User: The target is an ArsR family regulatory protein from Bacillota.

Target sequence: MANRGEDDMNLLPALKALADENRLKIIVLLRRENYCVNALAHRLELSEAAISQHLKVLREADLVVGEKISYWVHYHVKEQNLKKIGLMLENLEDHIDVPPECQEDHERDCCN

Starting minibinder: SLSEAERKLKEELFKALDKALKIIEEALKKGEISEETAKKVKNLMGIMQGLGPPGHAAFVNFVKEYADKLSPKEFVEKLAAFLEAYIAAENQ

Modelled complex:
Amino acid sequence: MANRGEDDMNLLPALKALADENRLKIIVLLRRENYCVNALAHRLELSEAAISQHLKVLREADLVVGEKISYWVHYHVKEQNLKKIGLMLENLEDHIDVPPECQEDHERDCCN
Amino acid sequence: SLSEAERKLKEELFKALDKALKIIEEALKKGEISEETAKKVKNLMGIMQGLGPPGHAAFVNFVKEYADKLSPKEFVEKLAAFLEAYIAAENQ
């Protein structure tokens, strides 16, 4: 039984957003502490422009959210959404359609 | 997961950040520092926030020591030098 009350996420865009070494590092850092762009750029030795672009990709995939705290915008991981991706991967057949099985009586050349 | 010491340090950090920002703004309004200098110090303060508890504590102590003893211009200049040195020493 597929119990997926938390599956509003589109799996493929989320996986594409995570398929980058620097974006995975950003996720790890943001799970430890809320960071602003300056701190992430310093910690990862990347430009602020590069960090901002990575955060944009993660934000558009609904994996992080920014919150203005005083002068700085601090980011944190949307933990529930990260959990949803893990659950979707464990129950992939509930989220990915495949072609139906061939019926031998009707299409004998379809299956060997 | 949240210790009382970590929460208290975060409270003090945000108070210190707010106080430093007010002093920076005061120095700007008086024409004592440039917008470029203010932006640079705010960038260093942003980096400091990601250095973890020792860096946070060092910043809090700096603000407590100097905020009420120095003019706004002197405070901003000393803060910039302090943060530059601290961040440079943090390199592994």

Advisor: None of these binders has been made or tested, and every structure and outcome is a prediction.

User: Would the variant with p.Lys8Arg and p.Phe59Leu be expected to bind less well than the starting design?

Advisor: No, it is predicted to bind better, and it becomes the working design. Neither position, in binder helices 1 and 3, touches the target steadily before or after, so the contacts don't explain the gain.

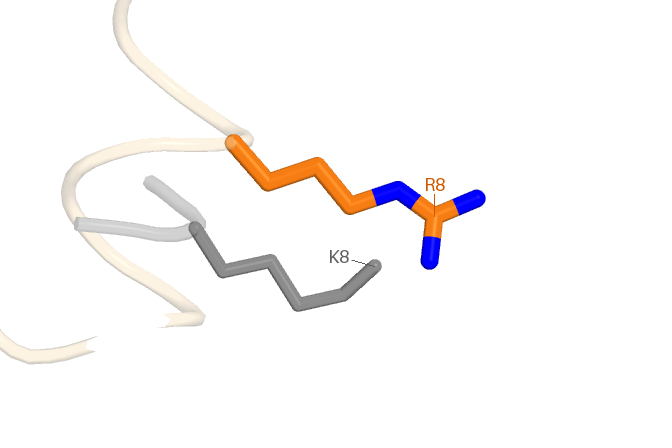
The p.Lys8Arg site, with no target residue near enough to draw; close-ups show old side chains in gray, new ones in orange and target residues in blue. Only one of the repeated predictions is pictured each time, with dashes for its possible hydrogen bonds; only those that persist from model to model count as bonds in the text.

User: Is p.Ile47Leu with p.Gly50Leu predicted to improve on the working design?

Advisor: No, it is a large step backward, with no reliable binding pose. In binder helix 2, Ile47 rests against target Asn38 and His42, while Gly50 grazes target Tyr35 and Ala39. Leucine may crowd the space at 50 or fit poorly at 47.

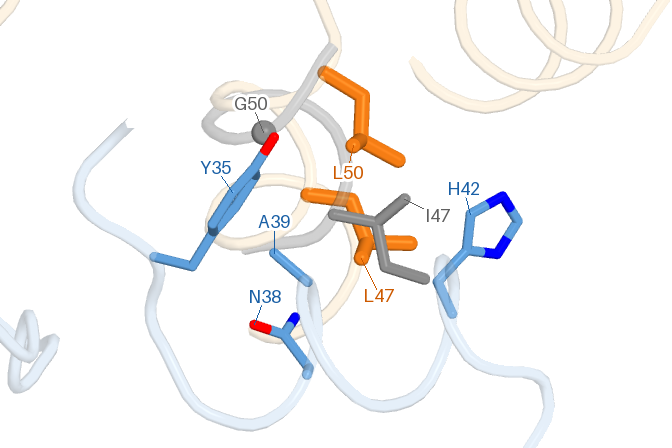
Changes p.Ile47Leu and p.Gly50Leu beside target Tyr35, Asn38, Ala39 and His42.

User: Is predicted binding worse with p.Leu17Ile, p.Leu21Asn and p.Ile47Leu?

Advisor: Yes, far worse, and the binder cannot be placed with confidence. In its helix 1, both leucines normally lie against target Trp72, and Leu21 also meets target Tyr71. Polar asparagine probably covers these rings poorly, though the other two changes reshape contacts too.

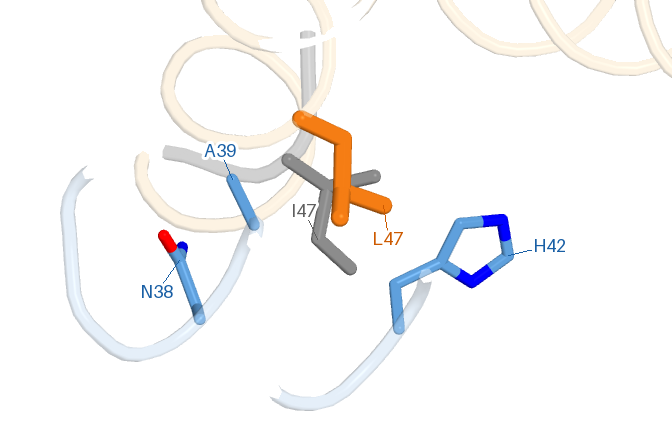
Change p.Ile47Leu beside target Asn38, Ala39 and His42.

User: Does the variant with p.Lys10Ser and p.Asn43Leu lose or gain predicted affinity?

Advisor: It loses affinity. Binder Asn43 only brushes target Asn38 and Glu48, and leucine there settles against Glu48. Serine, however, gives up binder Lys10's salt bridge to target Glu33, which may outweigh that packing.

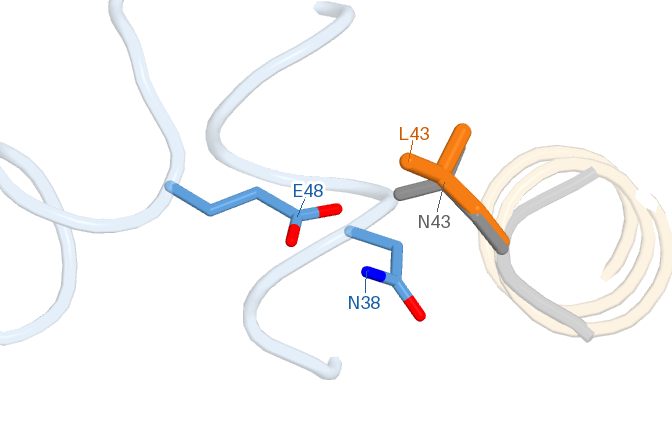
Change p.Asn43Leu near target Asn38 and Glu48.

User: Would p.Asp18Asn with p.Leu21Ala bind less well in the predictions?

Advisor: Yes, less well. Binder Asp18's hydrogen bond to target Ser70 fades to a faint touch, and the smaller Ala21 keeps target Tyr71 but loses Trp72. Binder Glu25 gains packing and a hydrogen bond with Tyr71, apparently too little to compensate.

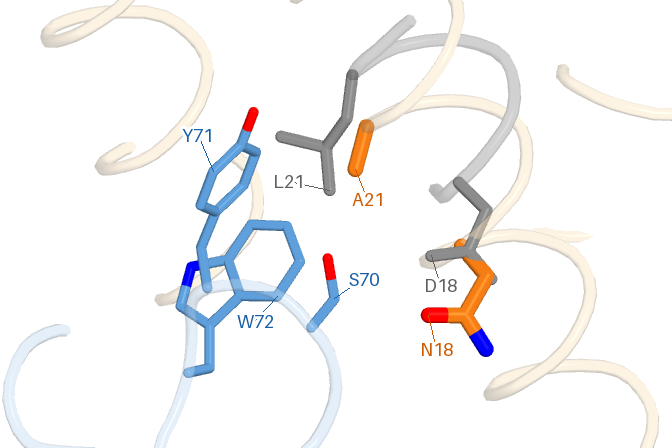
Changes p.Leu21Ala and p.Asp18Asn beside target Ser70, Tyr71 and Trp72.

User: Is p.Asp18Glu with p.Met45Pro a predicted improvement?

Advisor: No, it is a major setback, leaving no dependable pose. Proline replaces a methionine that lies against target Trp72 and, lacking a backbone NH, could distort binder helix 2. The longer glutamate might also miss the bond to target Ser70.

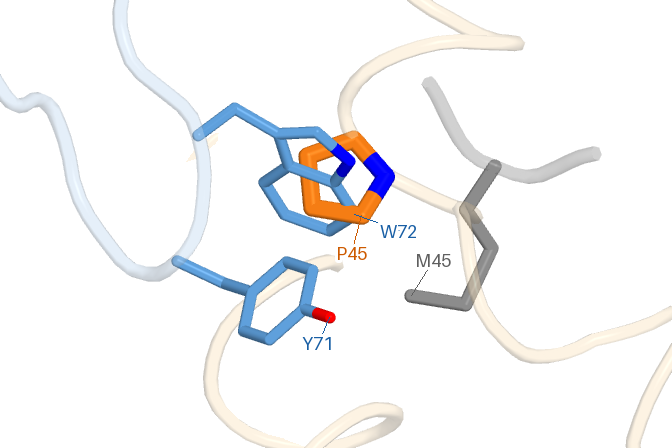
Change p.Met45Pro, overlaid on the earlier design's pose, near target Tyr71 and Trp72.

User: Is the variant with p.Asn43Arg and p.Pro54Ala expected to be worse at binding?

Advisor: No, it is predicted to be better, and it is the new working design. Binder Arg43 packs against target Asn38 and Glu48, which asparagine hardly reaches. Its length and positive charge plausibly suit that acidic spot. Ala54, like the proline, has no steady target contact, but could contribute by stabilizing binder helix 3.

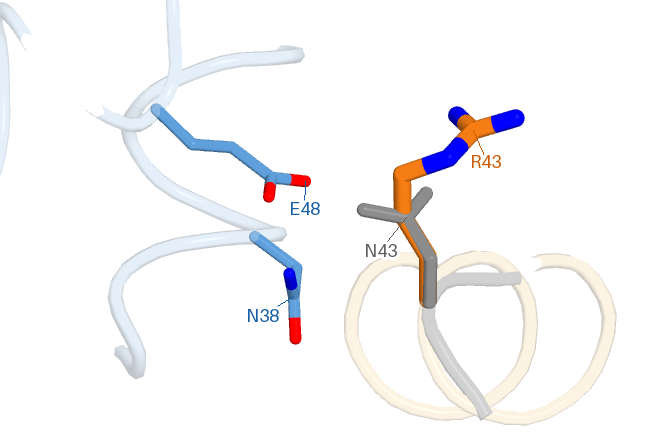
Change p.Asn43Arg beside target Asn38 and Glu48.

User: Does p.Leu17Val with p.Gly46Glu lose or gain predicted affinity?

Advisor: It loses a great deal, and no trustworthy pose emerges. Binder Gly46 sits close to target Cys36, Asn38, Ala39 and Trp72, probably leaving no room for glutamate. Valine also shortens binder residue 17's reach toward Trp72.

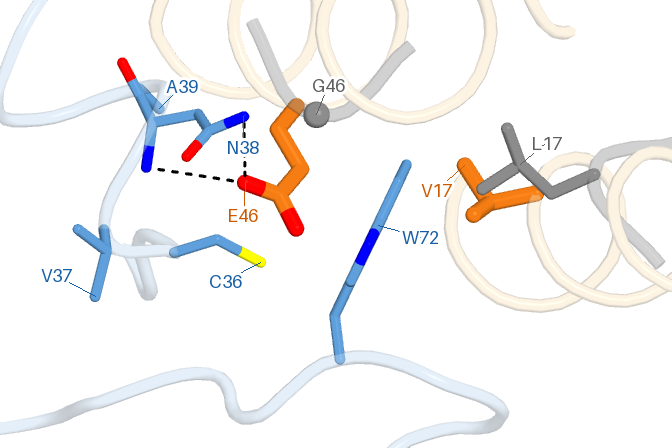
Changes p.Gly46Glu and p.Leu17Val near target Cys36, Val37, Asn38, Ala39 and Trp72.

User: Would p.Leu21Phe with p.Gln49Glu be expected to bind less well?

Advisor: Yes, far less well, with the pose left uncertain. Binder Gln49 lies against target Trp72 and His74 and hydrogen bonds to the histidine. Glutamate would put a charge there and remove the amide's donor, while phenylalanine may be too bulky beside target Tyr71 and Trp72.

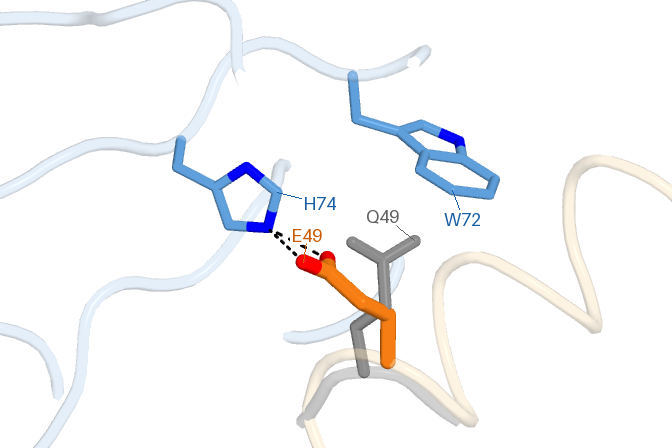
Change p.Gln49Glu beside target Trp72 and His74.

User: Are p.Leu17Gly, p.Leu21Met and p.Met45His together predicted to be an improvement?

Advisor: No, they are a long step backward, without a convincing pose. All three original side chains surround target Trp72. Glycine removes one and histidine makes another more polar, which likely spoils the ring's hydrophobic cradle.

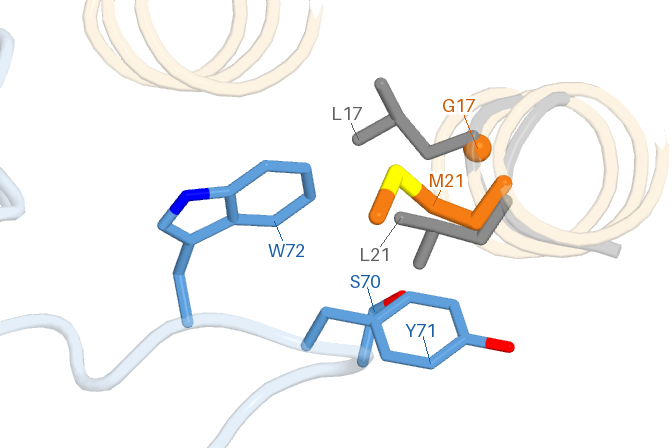
Changes p.Leu21Met and p.Leu17Gly near target Ser70, Tyr71 and Trp72.

User: Is modelled binding worse with p.Arg43Asp and p.Gly50Asp?

Advisor: Yes, much worse. Binder Asp43 touches and hydrogen bonds to target Asn38, but trades arginine's packing on target Glu48 for a nearby like charge. Binder Asp50 presses against target Tyr35 and Ala39, which glycine only skims. Repulsion and a poorly accommodated charge may both contribute.

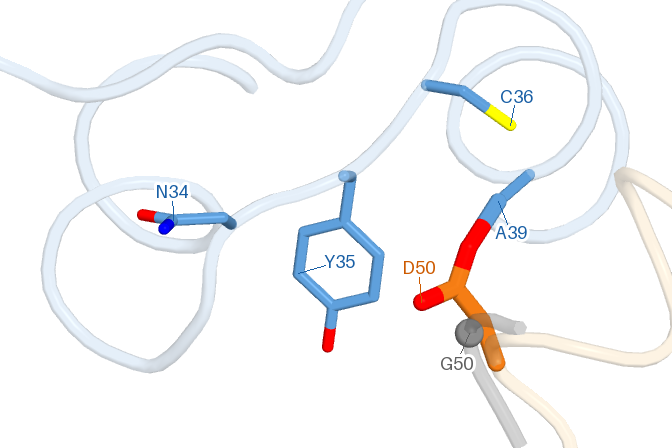
Change p.Gly50Asp beside target Asn34, Tyr35, Cys36 and Ala39.

User: Do p.Arg43Asp, p.Ile47Thr and p.Gly50Ala together lose or gain predicted affinity?

Advisor: They lose heavily. Binder Asp43 again bonds to target Asn38 while sitting near the negative Glu48. Binder Thr47 keeps target His42 but loses Asn38, and Ala50 meets Ala39 and the target's own Arg43. Binder Gln49 stops packing against target Trp72 and His74, suggesting that helix 2 sits differently.

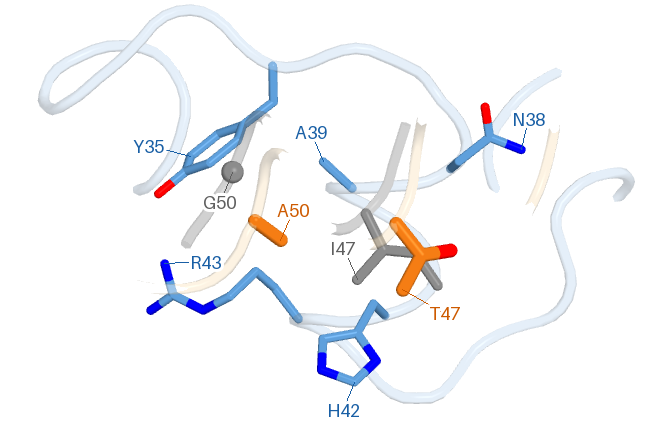
Changes p.Ile47Thr and p.Gly50Ala near target Tyr35, Asn38, Ala39, His42 and Arg43.

User: Would p.Leu17Met with p.Ile47Phe bind less well in the predictions?

Advisor: Yes, far less well, and no pose is credible. A rigid ring may not fit where isoleucine meets target Asn38 and His42, and flexible methionine may hold target Trp72 less snugly than leucine.

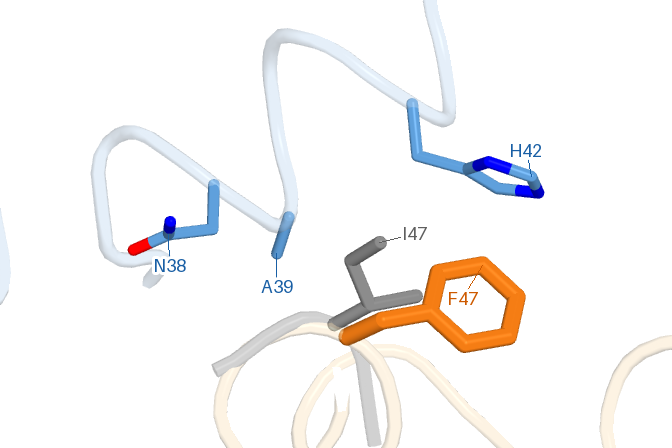
Change p.Ile47Phe beside target Asn38, Ala39 and His42.

User: Is p.Arg43Lys with p.Ile47Lys predicted to improve on the working design?

Advisor: No, it falls far behind. Binder Lys43 forms a salt bridge with target Glu48 but loses Asn38, while Lys47 retains isoleucine's partners, Asn38 and His42. Packing on target His74 is gained by binder Phe14 and lost by Gln49. A charge at 47 may be costly, but these contacts hardly explain so large a drop.

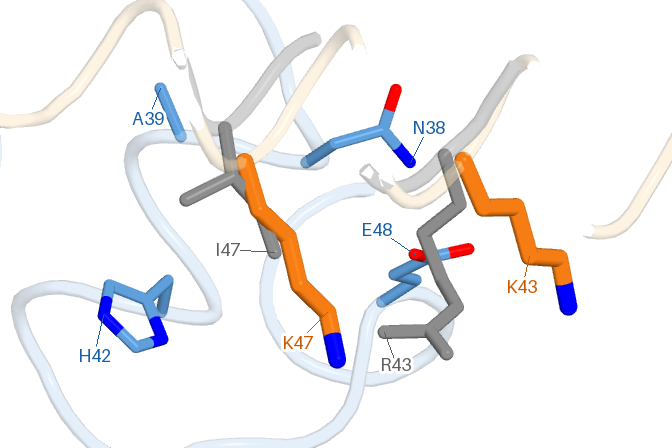
Changes p.Ile47Lys and p.Arg43Lys near target Asn38, Ala39, His42 and Glu48.

User: Is the variant with p.Phe14Leu, p.Leu17Gln and p.Ile87Phe expected to be worse at binding?

Advisor: Yes, it is predicted to be worse. Binder Leu14 loses phenylalanine's packing on target Ile69 and just brushes His74, which Gln49 no longer packs against. Binder Gln17 still meets target Trp72, with a more polar surface. In binder helix 4, Phe87 lies against target His42, which isoleucine only grazes, and Glu90 hydrogen bonds to it. Those gains seem insufficient.

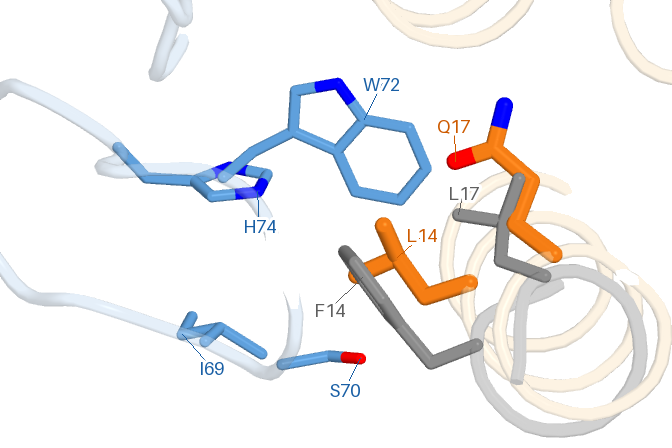
Changes p.Phe14Leu and p.Leu17Gln near target Ile69, Ser70, Trp72 and His74.

User: Do p.Lys40Glu, p.Glu90Ala and p.Asn91Asp together lose or gain predicted affinity?

Advisor: They gain affinity, and all three enter the working design. None of the old side chains contacts the target steadily, nor do Glu40 and Ala90. Binder Asp91, in helix 4, adds a hydrogen bond to target His42. A carboxylate is a good partner for histidine, so this may explain the gain, though the change is not tried alone.

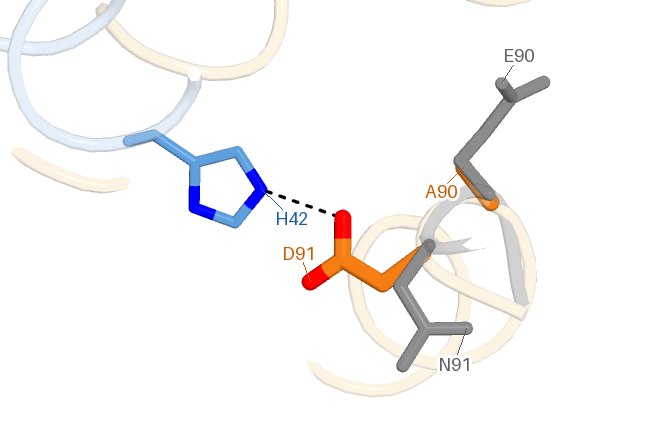
Changes p.Asn91Asp and p.Glu90Ala near target His42.

User: Would the variant with p.Glu12Gln, p.Phe14Tyr and p.Glu65Lys be expected to bind less well?

Advisor: No, it is predicted to bind about as well, so the working design stays. Binder Tyr14 rests on target Ile69 as phenylalanine does, suggesting either ring serves. Binder positions 12 and 65 have no steady target contact in either form.

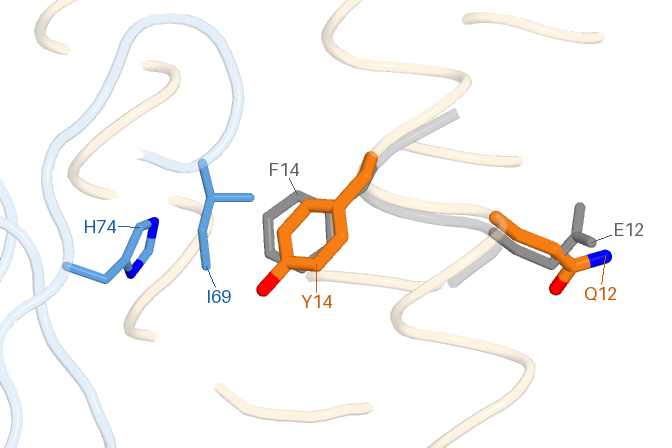
Changes p.Phe14Tyr and p.Glu12Gln with target Ile69 and His74.

User: Is p.Ile47Val with p.Gln49Lys a predicted improvement?

Advisor: No, it is a severe setback, with no reliable pose. Valine offers less surface to target Asn38 and His42, and lysine may be unable to reproduce glutamine's fit against target Trp72 and its bond to His74.

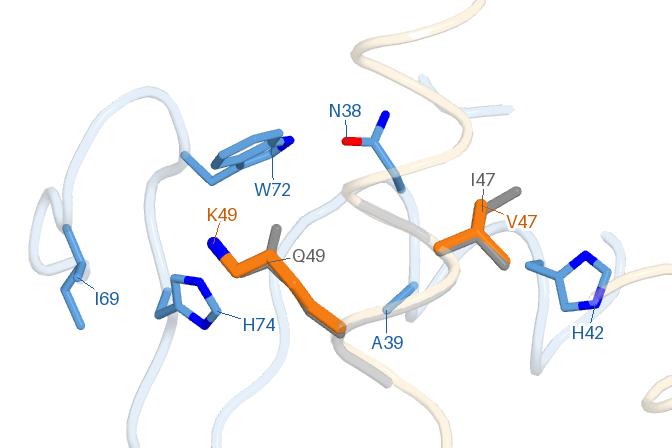
Changes p.Gln49Lys and p.Ile47Val, overlaid on the earlier design's pose, near target Asn38, Ala39, His42, Ile69, Trp72 and His74.

User: Is predicted binding worse with p.Lys10Arg and p.Gly46Asn?

Advisor: Yes, far worse, and the binder's placement is uncertain. Arginine keeps the charge that pairs with target Glu33, so suspicion falls more on asparagine. Like glutamate earlier, it may crowd the tight spot by target Cys36, Asn38, Ala39 and Trp72.

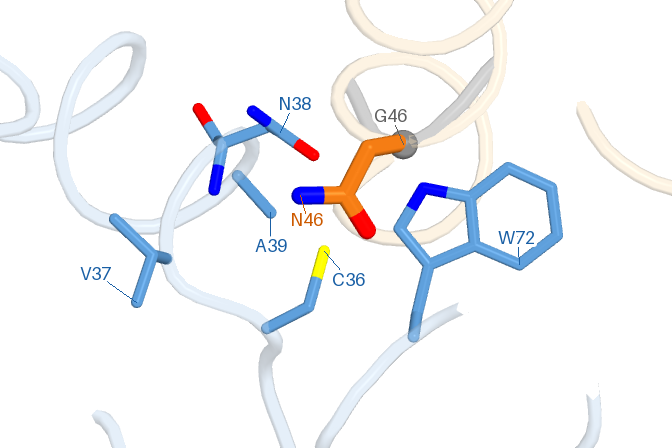
Change p.Gly46Asn, overlaid on the earlier design's pose, near target Cys36, Val37, Asn38, Ala39 and Trp72.

User: Which design is best overall?

Advisor: The working design carrying p.Lys8Arg, p.Lys40Glu, p.Asn43Arg, p.Pro54Ala, p.Phe59Leu, p.Glu90Ala and p.Asn91Asp. It is predicted to bind far better than the starting design, with a confidently modelled interface.

Final sequence: SLSEAERRLKEELFKALDKALKIIEEALKKGEISEETAKEVKRLMGIMQGLGPAGHAALVNFVKEYADKLSPKEFVEKLAAFLEAYIAAADQ

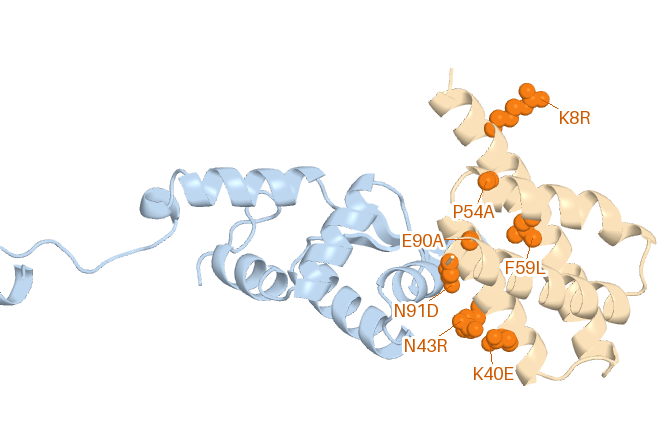
The final complex, with the target pale blue, the binder pale orange and side chains that differ from the start as orange spheres.

User: What does this target want from a binder?

Advisor: The predictions favor hydrophobic cover for target Trp72 from binder Leu17, Leu21 and Met45. Binder Leu21 and Lys42 also rest against target Tyr71, and a backbone hydrogen bond links Lys42 to Trp72. Nearby, they favor neutral Gln49 against target Trp72 and His74, and phenylalanine or tyrosine at binder position 14 against target Ile69.

On the target's helical side, they favor binder Ile47 against Asn38 and His42, and a long, positive Arg43 against Asn38 and Glu48. Polar contacts complete the interface: binder Lys10 with target Glu33, binder Asp18 with target Ser70, and binder Asp91 with target His42.

They disfavor replacing binder Gly46 or Gly50, placing an acid near target Glu48, putting proline at 45, charging 47 or 49, and thinning the cover on Trp72. Even conservative swaps at 17 and 47 appear only in variants that fare poorly. Because every variant combines changes, each of these preferences remains an inference.